Biochemist: A lone tyrosine sits among alanines and charged side chains at the site on our target, a stress-response A/B barrel domain-containing protein.

The target sequence is: MIRHIVFFTVPEENRDAVRKGLSGLTAIPHALKLEIGENVKKDQWGNSVDFIVYGEFENEAALAAYKADPAYDLSTRTVKPLRETRVAADFNSDTAVKAPIR

The starting minibinder, 93 residues long, is: GFKRVVRQMYDAAKKEVDKAKKNGGKVDKEDADKLLGELFSGMQDYIQSSDDDNDPDVIKMLDLKKSLAKIYSKGDVTLETLEEVAAVIKKYL

What kind of evidence do we have?

Structural biologist: Every structure and outcome here is a computed prediction, unconfirmed by experiment. The binder meets the target through its second and third helices and the loop between them. Each candidate changes the current lead, the best design so far, and is compared with it.

Biochemist: Where does Lys65Glu stand relative to the starting design?

Structural biologist: Far behind in predicted binding. Lys65, on the binder's third helix, forms a salt bridge with target Asp73 and a hydrogen bond to the backbone of target Lys67. With glutamate, the binder cannot be placed reliably. The acid cannot donate that hydrogen bond and probably repels Asp73.

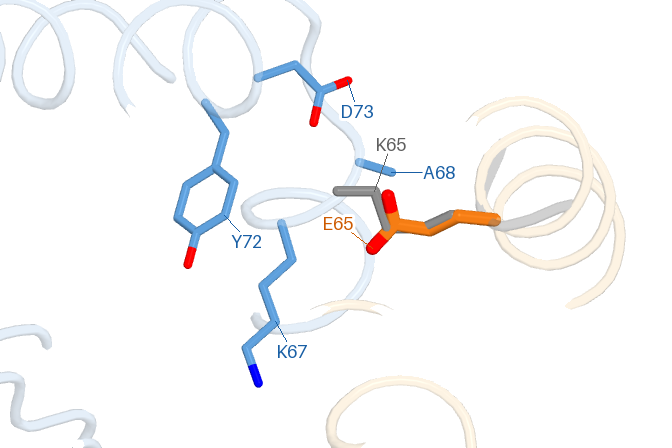
Lys65Glu is laid onto the earlier pose, with the old side chain gray, the new one orange and target Lys67, Ala68, Tyr72 and Asp73 blue. Here and below, any dashes link polar atoms that lie close in one sampled model; the text goes by what most predictions agree on, which may be fewer bonds.

Biochemist: Would Phe40Asp make binding worse or better?

Structural biologist: Much worse, by prediction. Phe40, on the binder's second helix, rests against target Ala64. Aspartate keeps that contact and pairs with target Lys67, but binder Gln44 loses its hydrogen bond to target Thr76. A salt bridge seems a poor substitute for the ring's nonpolar surface.

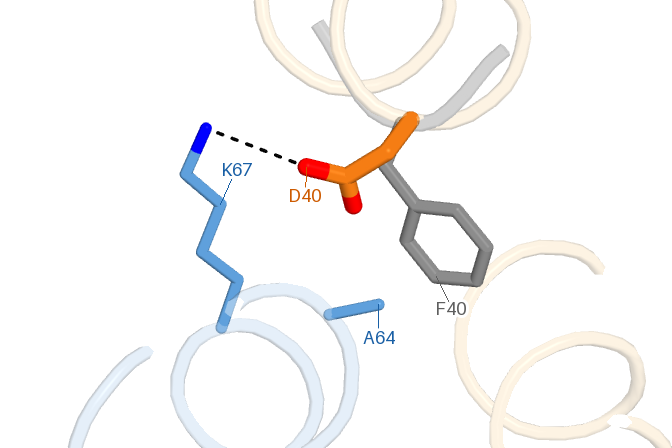
Phe40Asp is shown with target Ala64 and Lys67.

Biochemist: Following Asp53Pro, how does the binder compare?

Structural biologist: It is predicted to bind far worse. Asp53, in the binder's loop, forms a salt bridge with target Lys80, while proline makes no lasting contact. Binder Gln48 gains a backbone hydrogen bond to that lysine, apparently too little to compensate.

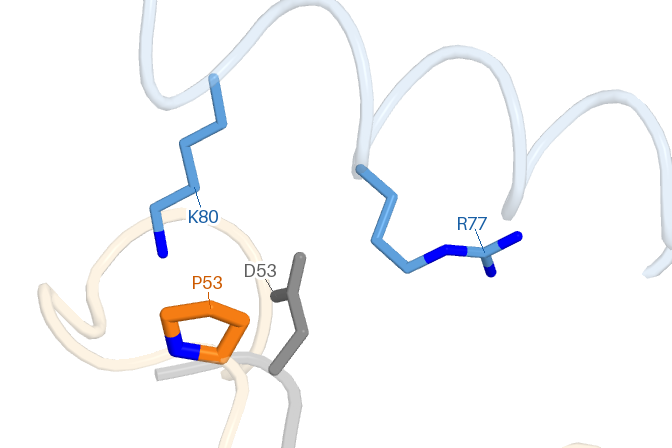
Asp53Pro is shown with target Arg77 and Lys80.

Biochemist: What happens to affinity with Asp53Glu?

Structural biologist: Predicted affinity falls. Glutamate keeps the charge, yet loses the bridge to target Lys80 and only grazes target Arg77. Its extra carbon probably puts the acid out of position.

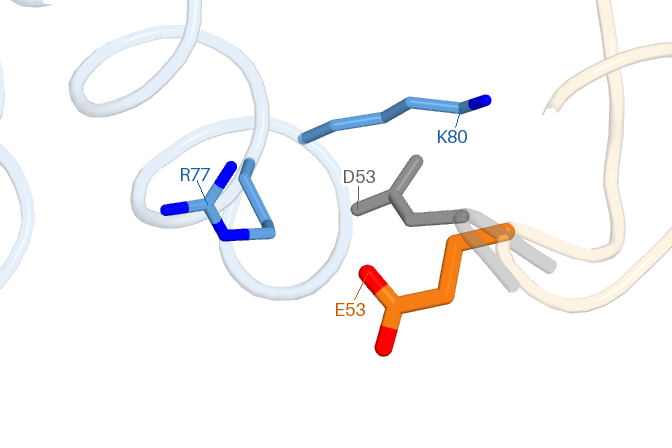
Asp53Glu is shown with target Arg77 and Lys80.

Biochemist: Where does Lys65Tyr stand?

Structural biologist: Far behind the current lead, as modelled. Lysine's links to target Asp73 and the Lys67 backbone give way to a complex too uncertain to read. Losing the positive charge is a plausible cause, and the ring's bulk may contribute.

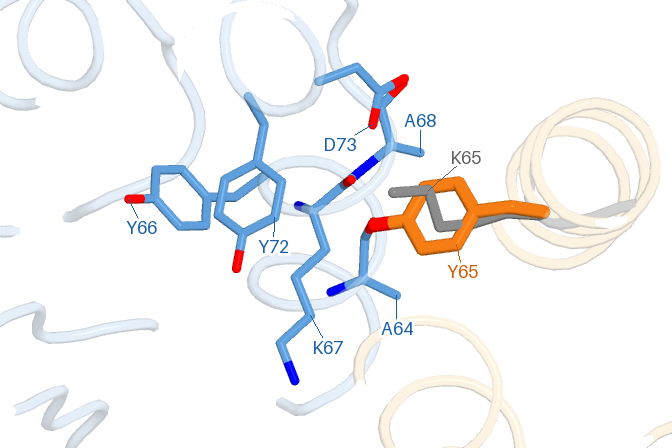
Lys65Tyr is laid onto the earlier pose, near target residues including Lys67, Tyr72 and Asp73.

Biochemist: Would Lys65Thr help or hurt?

Structural biologist: It hurts predicted binding badly. Threonine touches target Ala68 in place of lysine's polar contacts, and binder Gln44 loses its bond to target Thr76. Taken together, the replacements suggest this position needs both reach and positive charge.

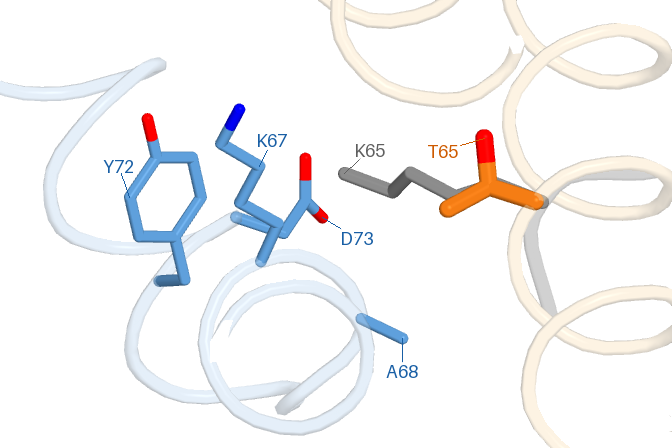
Lys65Thr is shown with target Lys67, Ala68, Tyr72 and Asp73.

Biochemist: How does the candidate with Leu62Tyr compare?

Structural biologist: It is predicted to bind better, and becomes the current lead. Leu62, on the binder's third helix, only brushes target Asp73, whereas tyrosine lies against target Asp73 and Arg77. The longer, flat side chain probably covers surface that leucine cannot reach, since even charged residues offer carbon atoms for packing.

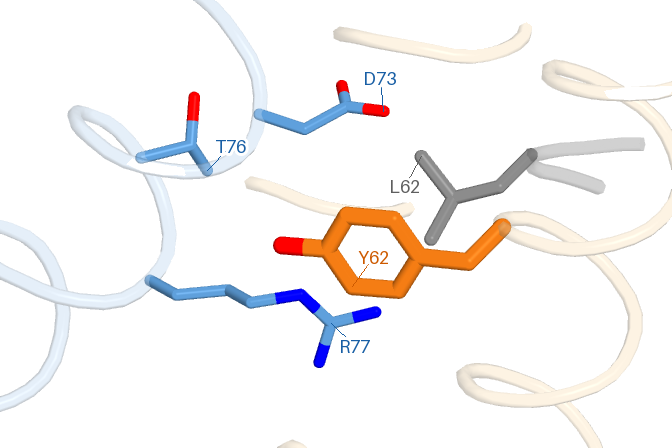
Leu62Tyr is shown with target Asp73, Thr76 and Arg77.

Biochemist: What happens to affinity when Asp33Gln is added?

Structural biologist: Computed affinity holds about steady, so the change is not kept. On the binder's second helix, aspartate touches target Ala61. Glutamine also reaches target Asn59, without evident benefit.

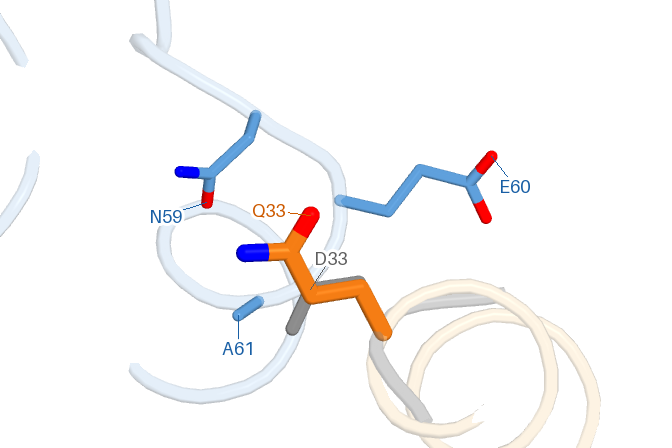
Asp33Gln is shown with target Asn59, Glu60 and Ala61.

Biochemist: Where does Arg7Gln stand against the current lead?

Structural biologist: About level in the prediction, so arginine stays. This position is on the binder's first helix, and neither side chain keeps contact with the target.

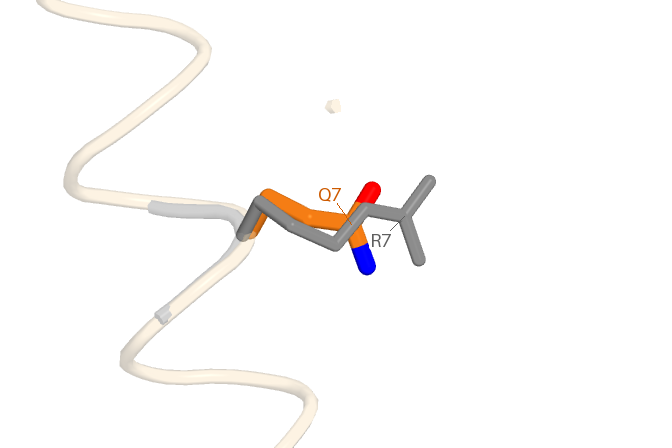
Arg7Gln is shown with no target residue near enough to draw.

Biochemist: Would Asp53Pro be worse or better with Tyr62 in the binder?

Structural biologist: Worse, as computed. The salt bridge to target Lys80 disappears again with nothing in its place, and this time binder Ile47 also loses its backbone hydrogen bond to that lysine. Proline's rigidity may disturb the loop as well.

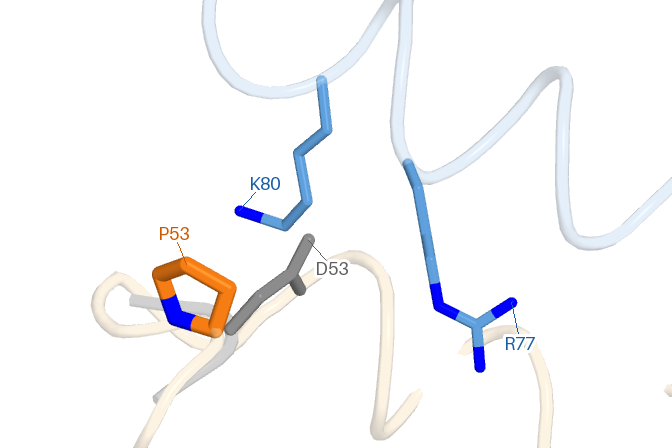
Asp53Pro is shown with target Arg77 and Lys80.

Biochemist: Following Phe40Trp, how does the binder fare?

Structural biologist: It is expected to bind far worse. In the current lead, phenylalanine covers target Ala64 and Ala68. Tryptophan keeps those contacts, touches target Lys67 and hydrogen-bonds to the Ala64 backbone, while binder Ser41 loses its hydrogen bond to Lys67. The larger ring may fit awkwardly, but the contacts alone don't explain so large a drop.

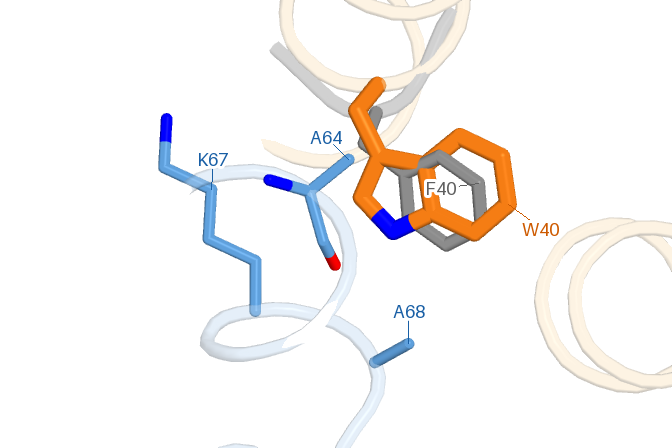
Phe40Trp is shown with target Ala64, Lys67 and Ala68.

Biochemist: What does Phe40Tyr do to affinity?

Structural biologist: Predicted affinity hardly moves, and phenylalanine stays. Tyrosine covers the same target alanines and adds target Lys67. Binder Ser41 loses its bond here too, so that loss is unlikely to explain tryptophan's result by itself. A single six-membered ring seems to suit this patch.

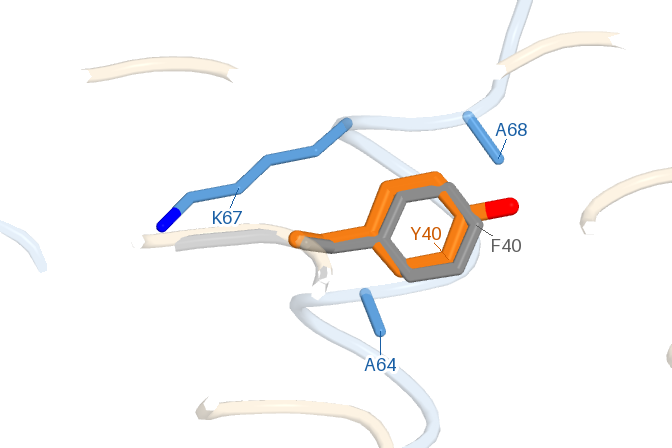
Phe40Tyr is shown with target Ala64, Lys67 and Ala68.

Biochemist: Where does the Gln44Asp candidate stand?

Structural biologist: Ahead in predicted binding, so it becomes the current lead, with Tyr62 retained. Gln44, on the binder's second helix, lies against target Tyr72 and hydrogen-bonds to target Thr76. Aspartate nestles against target Lys67 and Tyr72, hydrogen-bonds to that tyrosine, and forms salt bridges with target Lys67 and Arg86. An acid plausibly suits a spot flanked by positive charges.

Nearby binder residues adjust too. Gln48 picks up a hydrogen bond to target Thr76, Ser50 bonds to target Lys80 through its side chain instead of its backbone, and Ser41 lets go of target Lys67.

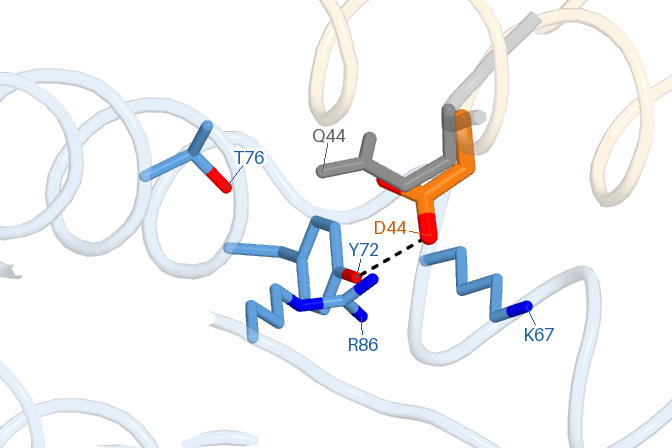
Gln44Asp is shown with target Lys67, Tyr72, Thr76 and Arg86.

Biochemist: Would Asp33Gln make this new lead worse or better?

Structural biologist: Neither, by prediction, so aspartate stays. Glutamine again adds target Asn59 to the existing contact with target Ala61, which shows that touching more residues need not improve a design.

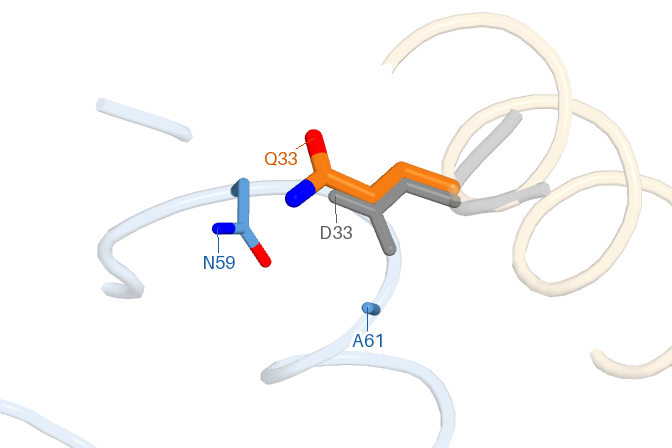
Asp33Gln is shown with target Asn59 and Ala61.

Biochemist: How does the binder compare after Asp28Lys?

Structural biologist: It is modelled to bind comparably, and the change is dropped. Neither residue at this binder loop position has a stable contact with the target, which is probably why reversing the charge matters so little.

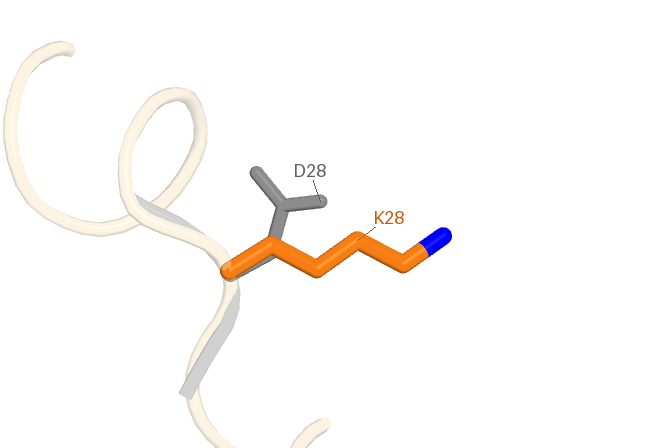
Asp28Lys is shown with no target residue near enough to draw.

Biochemist: What happens to affinity with Asp53Tyr?

Structural biologist: Predicted affinity falls sharply. Tyrosine leans on target Lys80 but cannot replace the salt bridge. Binder Ile47 loses its backbone bond to that lysine, binder Ser50 reverts to bonding through its backbone, and binder Tyr62 comes away from target Arg77. The aspartate may help hold this whole region in place.

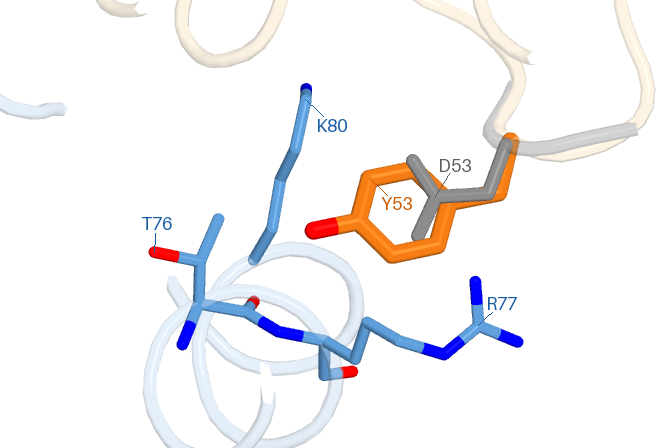
Asp53Tyr is shown with target Thr76, Arg77 and Lys80.

Biochemist: Where does Gln48Asp stand?

Structural biologist: Far behind the current lead in predicted binding. Gln48, on the binder's second helix, hydrogen-bonds to target Thr76 and Arg83 and rests against target Arg86. Aspartate keeps that packing and a backbone bond to Arg83, but trades the side-chain hydrogen bonds for salt bridges with those arginines. Binder Asp33 also leaves target Ala61, and binder Ser50 switches to a backbone bond with target Lys80. Glutamine's reach and hydrogen bonding seem to matter more here than charge.

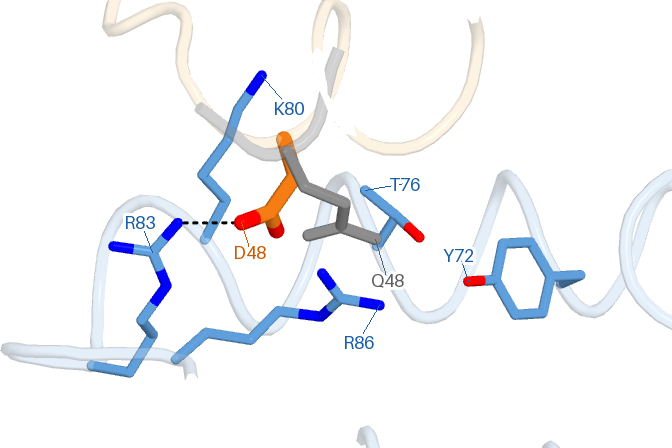
Gln48Asp is shown with target Tyr72, Thr76, Lys80, Arg83 and Arg86.

Biochemist: Would Phe40Leu make binding worse or better?

Structural biologist: Worse, according to the prediction. Leucine still meets target Ala64 and Ala68 and adds target Lys67, but binder Leu36 loses touch with target Ala61. A branched side chain probably covers this patch less well than a flat ring.

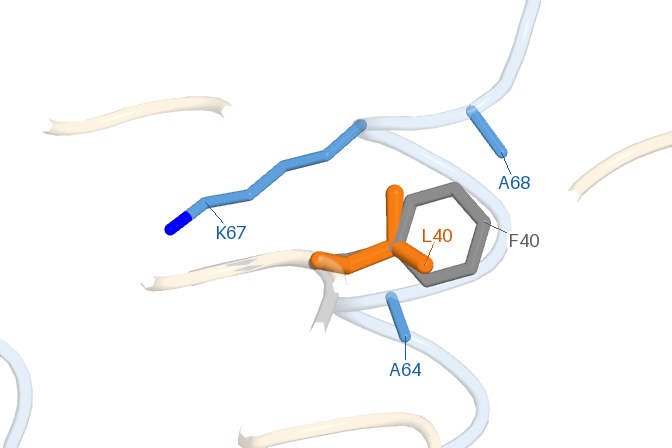
Phe40Leu is shown with target Ala64, Lys67 and Ala68.

Biochemist: Which design comes out best overall?

Structural biologist: The one carrying Leu62Tyr and Gln44Asp. It is predicted to bind far better than the start, with a confidently modelled interface.

Its sequence is: GFKRVVRQMYDAAKKEVDKAKKNGGKVDKEDADKLLGELFSGMDDYIQSSDDDNDPDVIKMYDLKKSLAKIYSKGDVTLETLEEVAAVIKKYL

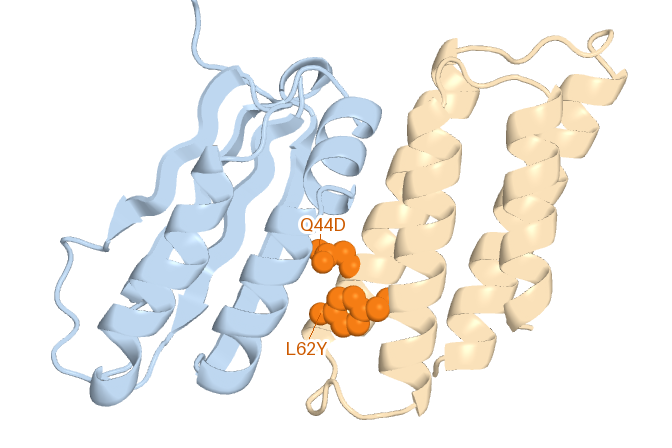
The final complex shows the target in pale blue and the binder in pale orange, with the Leu62Tyr and Gln44Asp side chains as orange spheres.

Biochemist: So what does this target want from a binder?

Structural biologist: Along the binder's second helix, the predictions favor phenylalanine or tyrosine at position 40 over target Ala64 and Ala68, aspartate at 44 to meet target Lys67, Tyr72 and Arg86, and glutamine at 48 to reach target Thr76 and Arg83. In the loop, they favor aspartate at 53 facing target Lys80. On the third helix, they favor tyrosine at 62 against target Asp73 and Arg77, and lysine at 65 paired with Asp73. Binder Leu36, Ile47 and Ser50 also make contacts, though no candidate varies them, while positions 7, 28 and 33 tolerate the changes tried.

They argue against removing the charge at 53 or 65, lengthening the acid at 53, or putting tryptophan, leucine or aspartate at 40. Although the site is rich in lysine and arginine, they favor acids only in particular places: aspartate gains salt bridges at 40, 44 and 48 alike, yet predicted binding improves only at 44.